Client: The target is a DUF3606 domain-containing protein from Pseudomonas, possibly a single domain of it, and the binder is a nanobody.

Target sequence: MSDERIEDCDQARYHAQLAEQLGITLEELEEWMVDEEELLDDAGHITGHAVHFLKSIPLDLRARVRGMAGEYTAHTGVVPLDEV

Starting nanobody: QVQLVETGGGLVQTGGSLRLSCKASGRTLRIRAEGWFRQAPGKERDFVAKIYVRTGYATYADSVKGRFTISRDNASNMVYLLMNNLKPEDTAVYYCAAGAVRDDSGYWDEQEYYWGQGTQVTVSS

The two are predicted to dock like this:
Amino acid sequence: MSDERIEDCDQARYHAQLAEQLGITLEELEEWMVDEEELLDDAGHITGHAVHFLKSIPLDLRARVRGMAGEYTAHTGVVPLDEV
Amino acid sequence: QVQLVETGGGLVQTGGSLRLSCKASGRTLRIRAEGWFRQAPGKERDFVAKIYVRTGYATYADSVKGRFTISRDNASNMVYLLMNNLKPEDTAVYYCAAGAVRDDSGYWDEQEYYWGQGTQVTVSS
Repeated sequence: MSDERIEDCDQARYHAQLAEQLGITLEELEEWMVDEEELLDDAGHITGHAVHFLKSIPLDLRARVRGMAGEYTAHTGVVPLDEV
Repeated sequence: QVQLVETGGGLVQTGGSLRLSCKASGRTLRIRAEGWFRQAPGKERDFVAKIYVRTGYATYADSVKGRFTISRDNASNMVYLLMNNLKPEDTAVYYCAAGAVRDDSGYWDEQEYYWGQGTQVTVSS
């Protein structure tokens, strides 16, 4: 990581933790995720994440994703990096 | 309702550089990620690079990592792909793509997934 920014390293780890909860590889997540959003309680604490996929996601990959909450959205719980 | 227009393709020799540009235009667009894909003749369309608008985080296919750089100018809705040290295997039609969400309701709509028409990149030996 000698040439990478610290923020970029943290984002890659964050995506890896999301991928782990979703039951897919980091490479699969990075190819098919279009965005992720924090799920917050009324006090502003993170309770999980909503992960949004491209509509072109392969059906066999989508079938392996844990936590699907819509046709192209999955939810995770908190991940280790949520704890600051 | 959203139009994506690629420019900057062309013919370049091995080891050369090109910069592709993608302009998103149209009304009421909440783009969440933008990226580049490419398709060589007789092959499937392959992922090249993506940038997430909210965080600015960029990710790349292994075959281009270290050679290509994606960047975004949020003020103009321009996305760029700087391609250095080009190789003949980079020859393809390059497509800009944008993933957007529906309004503040948070539902993702199938019709908010948009593609450009593509620009040809040819790398000669």

What is the site like?

Consultant: It is largely acidic. Target helices supply Q11, H15, E30 and E31, strands supply V34 to E37 and H52, and a loop supplies L54 to S56. Numbering is sequential along each chain, with no antibody scheme. All structures and binding changes here are computed, not measured in the lab. Each round alters the template, meaning the best design so far.

Client: Following Y113->R in the binder's CDR3, how does predicted binding compare with the template's?

Consultant: It is far worse. Y113 rests against target L54, and with arginine no reliable pose emerges. Arginine may be a poor partner for that leucine.

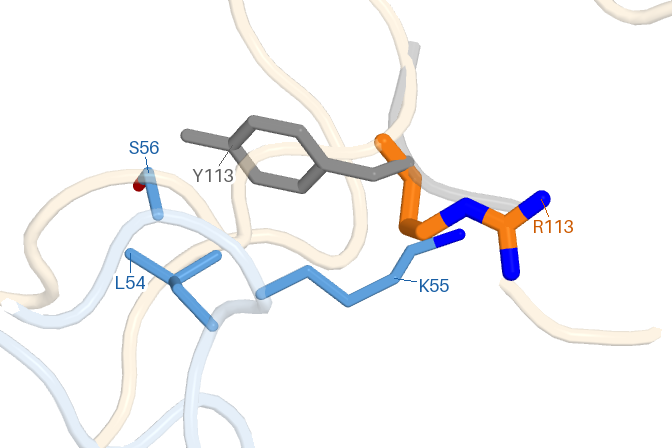
Y113->R is overlaid on the template's pose, with the old side chain gray, the new one orange, and target L54, K55 and S56 blue. The close-ups each come from a single predicted structure, whose polar contacts are dashed; only those that persist from model to model count as bonds in the text.

Client: What is the net effect of Y52->V with Y57->Q, both in CDR2?

Consultant: A large predicted loss in binding. Y52 touches target H15, M33 and V34 and hydrogen-bonds to E30, while Y57 covers target Q11, A12 and H15. The variant has no dependable placement, plausibly because so much aromatic surface is gone.

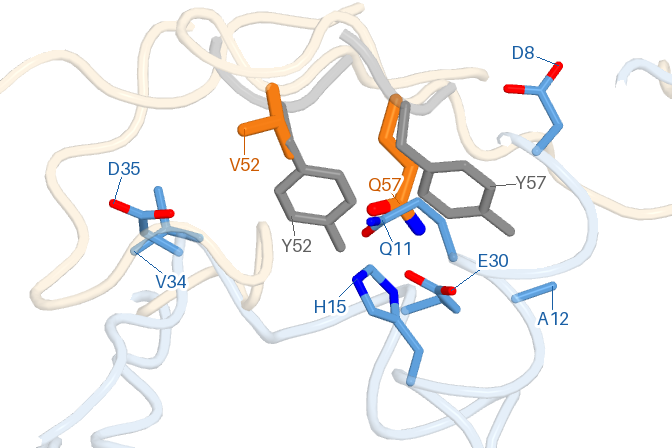
Y52->V and Y57->Q are overlaid near target Q11, H15, E30 and V34.

Client: Is K50->W with Y52->D, in CDR2, bad news?

Consultant: Yes, very bad news for predicted binding. K50 donates hydrogen bonds to the target backbone at E30, E31 and M33, which tryptophan is unlikely to reproduce. Aspartate replaces the Y52 ring with negative charge near target E30. Either could explain the uncertain pose.

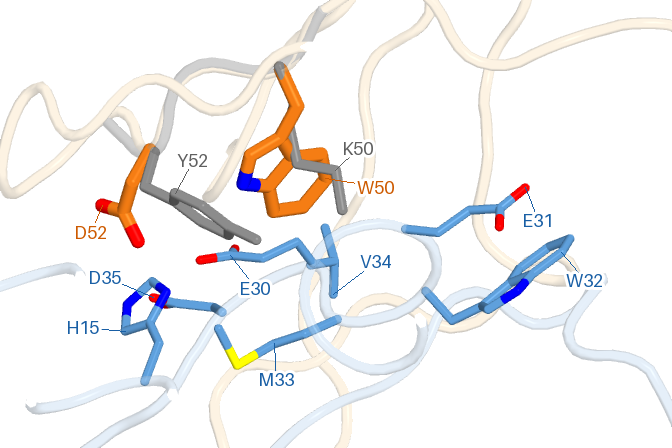
K50->W and Y52->D are overlaid near target H15, E30, E31 and M33.

Client: True or false: Q111->E in CDR3 is expected to favor binding.

Consultant: False; it is expected to disfavor it. Q111 only grazes target K55, so its contacts hardly explain why the pose becomes unreliable. Added negative charge may suit this acidic target poorly here.

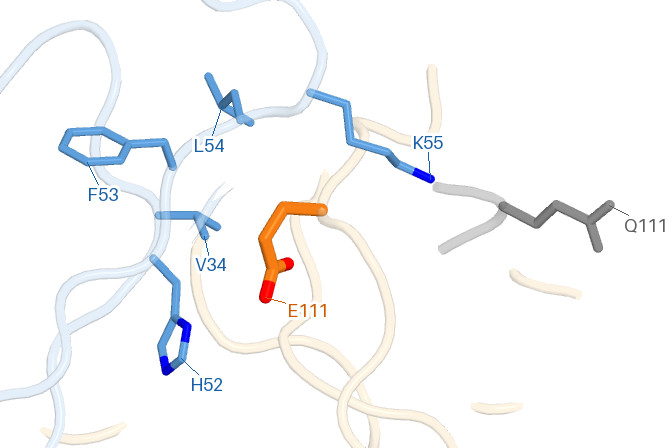
Q111->E is overlaid near target H52, F53 and K55.

Client: Does combining Y52->L, Y57->F and W108->F improve modelled binding, or is it a liability?

Consultant: It is a severe liability. CDR2 gives up the ring at 52 and the hydroxyl at 57, while CDR3 shrinks the ring lying against target H52. No convincing pose results, and the blame cannot be divided.

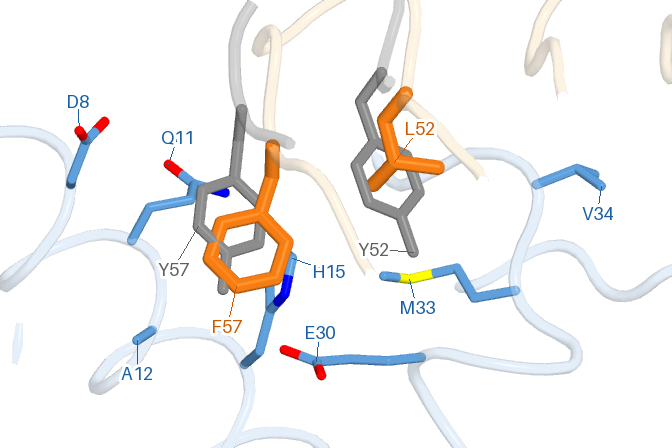
Y52->L and Y57->F appear with target Q11, H15, E30 and M33.

Client: With Y52->F alone, how does the binder compare with the template?

Consultant: It is predicted to bind better, and becomes the template. F52 loses the hydrogen bond to target E30 but still sits against H15, M33 and V34, suggesting that the ring is what matters. Binder Y57 now reaches target E30, and binder D62 is no longer near the like charge of target E27.

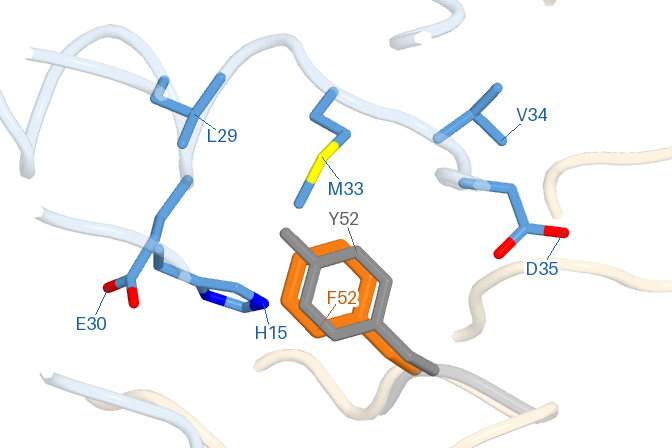
Y52->F appears with target H15, E30, M33 and V34.

Client: What is the net effect of then making F52->L?

Consultant: A large loss in predicted binding. Without the ring against target H15, M33 and V34, the binder has no clear placement. Leucine is hydrophobic too, so this spot seems to need a broad, flat side chain.

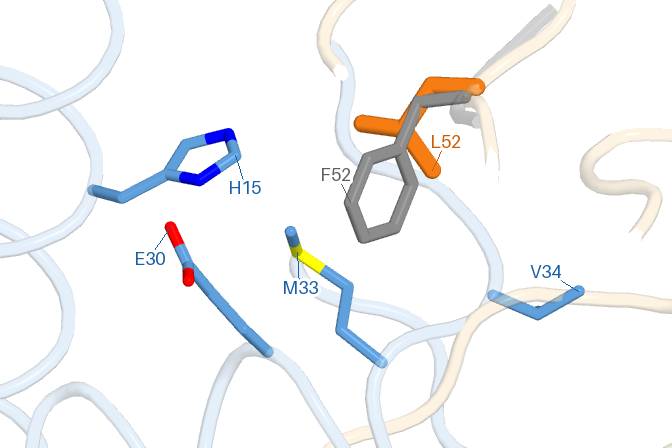
F52->L is overlaid near target H15, M33 and V34.

Client: Is W108->Y with Q111->R, in CDR3, bad news?

Consultant: No, it is good news for predicted binding, and both enter the template. W108 touched target D35 and hydrogen-bonded to H52, whereas Y108 has no consistent partner. Q111 engaged target F53 and the K55 backbone. R111 keeps that K55 bond, lies along target L54, K55 and Y72, and hydrogen-bonds to T73. Its reach and charge may help, though it is not tested alone. Elsewhere, binder V101 meets target D35, binder R54 loses its salt bridge to that residue, and binder F52 leaves target V34.

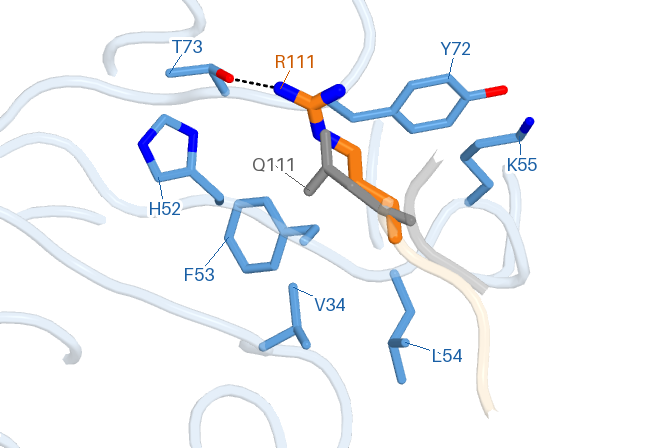
Q111->R appears with target L54, K55, Y72 and T73.

Client: True or false: Y113->E would favor binding in the predictions.

Consultant: False; predicted binding falls. Contact with target L54 gives way to a hydrogen bond with S56. The pose shifts, and binder R111 loses its hold on target L54 and the K55 backbone, which may outweigh the new bond.

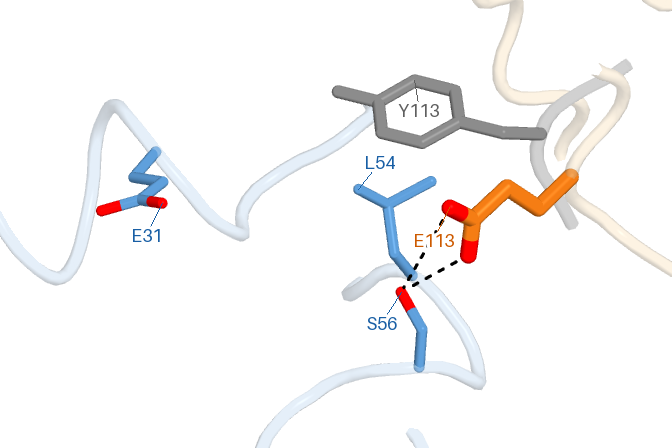
Y113->E appears with target E31, L54 and S56.

Client: Does pairing T55->N in CDR2 with Y113->E help, or is it a liability?

Consultant: It is a major liability for predicted binding. T55 leans on target Y14 and Y113 on target L54, and the variant has no trustworthy pose. More polar side chains may weaken both patches.

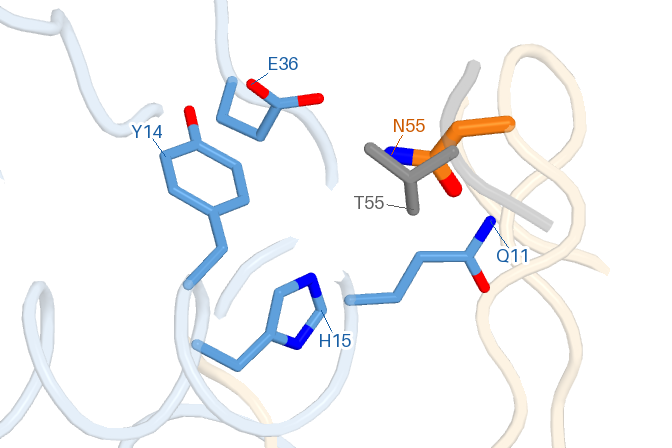
T55->N is overlaid near target Q11, Y14 and H15.

Client: Following R32->W, R54->V and Y113->P, one in each CDR, how does the binder compare?

Consultant: It is predicted to bind far worse. R32 and R54 form salt bridges with target D35 and E36 respectively, which neutral residues cannot do. Proline removes the ring beside target L54 and may distort CDR3. The pose is uncertain, with no single culprit.

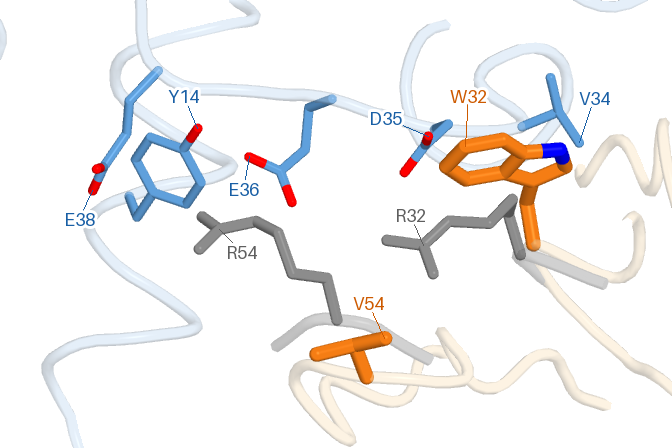
R32->W and R54->V are overlaid near target D35 and E36.

Client: What is the net effect of F52->I with V101->N and R102->I in CDR3?

Consultant: A large loss in computed binding. F52 contacts target H15, E30 and M33, V101 touches target D35, and R102 pairs with target E37. No firm pose remains. Losing the ring may hurt as it does with leucine, but the CDR3 replacements could contribute.

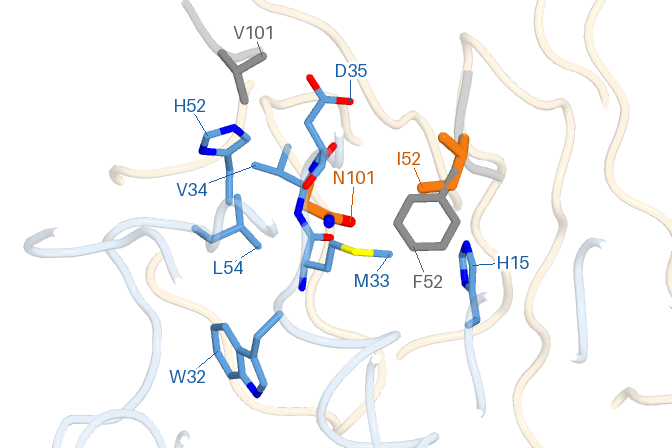
F52->I and V101->N are overlaid near target H15, M33 and D35.

Client: Is R32->L alone, in CDR1, bad news?

Consultant: Yes, predicted binding is weaker. Leucine touches target V34 and D35 but forfeits arginine's salt bridge to D35. Binder R54 picks up a bridge there, while binder F52 and Y57 lose contact with target E30. The gains apparently do not cover the losses.

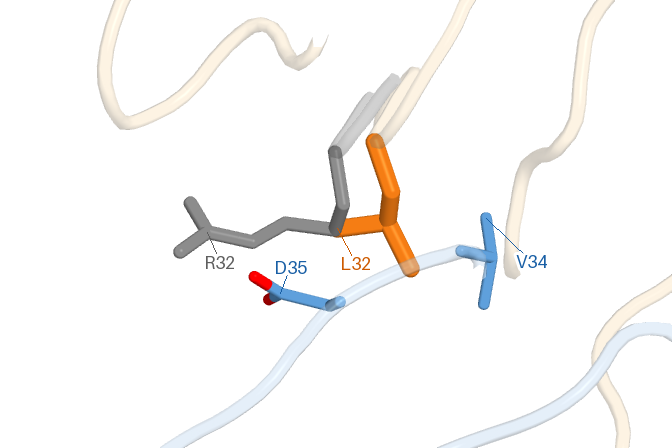
R32->L appears with target V34 and D35.

Client: True or false: R32->L, F52->R and T55->S together would favor modelled binding.

Consultant: False; they strongly disfavor it. The salt bridge to target D35 goes, a flexible charged chain replaces the ring against target H15 and M33, and the residue beside target Y14 loses a methyl group. The pose is unresolved, and the ring is one likely factor.

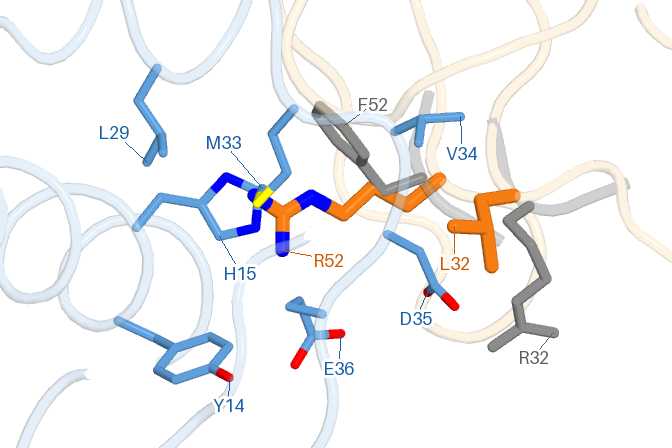
R32->L and F52->R are overlaid near target H15, M33 and D35.

Client: Does combining R32->L and A33->S in CDR1 with Y113->E help, or is it a liability?

Consultant: It improves predicted binding, and all three join the template. L32 trades the salt bridge for contact with target V34 while still touching D35. S33 keeps alanine's contact with target V34 and adds a hydrogen bond to its backbone. E113 stays against target L54 and hydrogen-bonds to S56 and the backbone of K55 and S56. The pose shifts, with binder R111 leaving target L54 for V34 and a salt bridge to D35.

R32->L and Y113->E are each harmful alone. S33 may anchor a pose that suits them, but no variant isolates it.

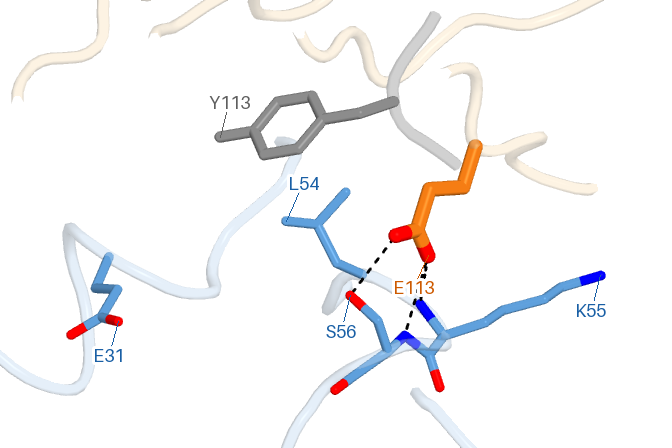
Y113->E appears with target L54, K55 and S56.

Client: Following L32->K, how does the binder compare with the template?

Consultant: It is predicted to bind comparably, so L32 stays. Lysine keeps contact with target D35, without a salt bridge, and loses V34. The backbone of binder D109 gains a hydrogen bond to target H52, perhaps evening the trade.

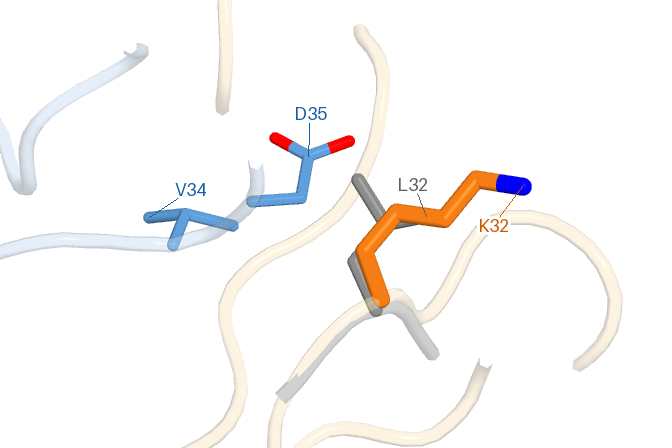
L32->K appears with target V34 and D35.

Client: What is the net effect of T59->K in CDR2 with Y108->L?

Consultant: A large predicted loss in binding. T59 nestles against target E30 and hydrogen-bonds to it, while Y108 has no lasting contact. The variant cannot be placed reliably. Lysine may be too long despite its complementary charge, or leucine may unsettle CDR3.

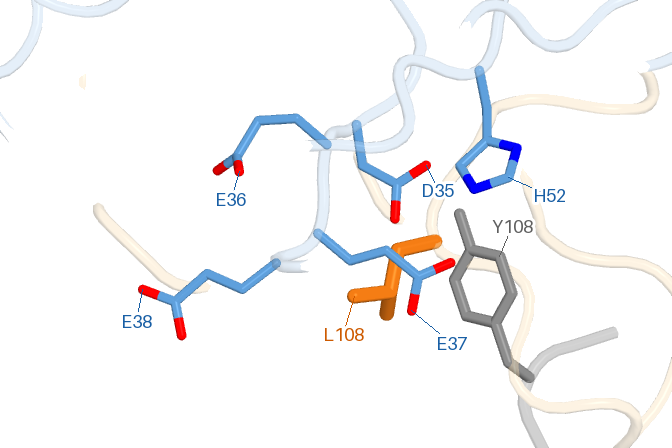
Y108->L is overlaid near target D35, E37 and H52.

Client: Is Y108->W bad news?

Consultant: Yes, predicted binding drops. Unlike tyrosine, tryptophan presses on target V34, D35 and H52 and hydrogen-bonds to E37 and H52, so its own contacts do not explain the result. Binder R111 does lose target V34, hinting that the two side chains compete for space.

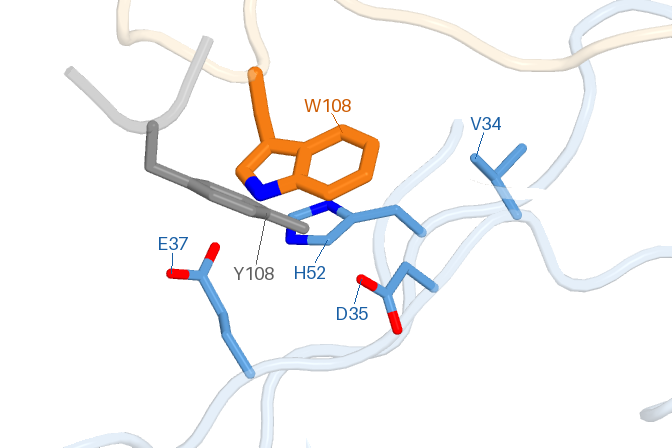
Y108->W appears with target V34, D35, E37 and H52, with the template overlaid on the new pose.

Client: Which design is best overall?

Consultant: The one carrying R32->L, A33->S, Y52->F, W108->Y, Q111->R and Y113->E. It is predicted to bind far better than the starting nanobody, with a confidently modelled interface.

Its sequence: QVQLVETGGGLVQTGGSLRLSCKASGRTLRILSEGWFRQAPGKERDFVAKIFVRTGYATYADSVKGRFTISRDNASNMVYLLMNNLKPEDTAVYYCAAGAVRDDSGYYDEREEYWGQGTQVTVSS

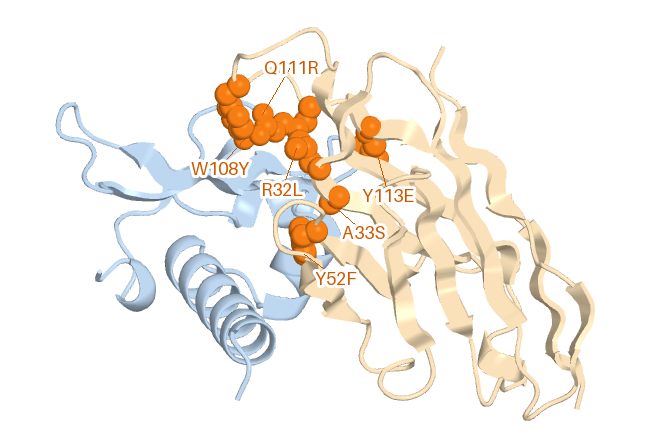
The whole final complex shows the target in pale blue, the binder in pale orange, and side chains that differ from the start as orange spheres.

Client: What does this target want from a binder?

Consultant: The predictions favor an aromatic ring at binder position 52 against target H15 and M33, with phenylalanine ahead of tyrosine and leucine far behind. Around it, the best design keeps K50 bonding to the target backbone, R54 pairing with target E36, Y57 covering target Q11, A12 and H15, and T59 bonding to target E30. Those four are only replaced in combinations, so their individual importance is less certain.

In CDR3, the predictions favor tyrosine over tryptophan at 108, alongside R111 reaching target V34 and D35. As a set, they also favor leucine or lysine at 32, a small hydrogen-bonding serine at 33 against target V34, and glutamate at 113 facing the target's K55 and S56 backbone.

They argue against losing the ring at 52, putting glutamate at 111 or arginine at 113, and making R32->L or Y113->E alone.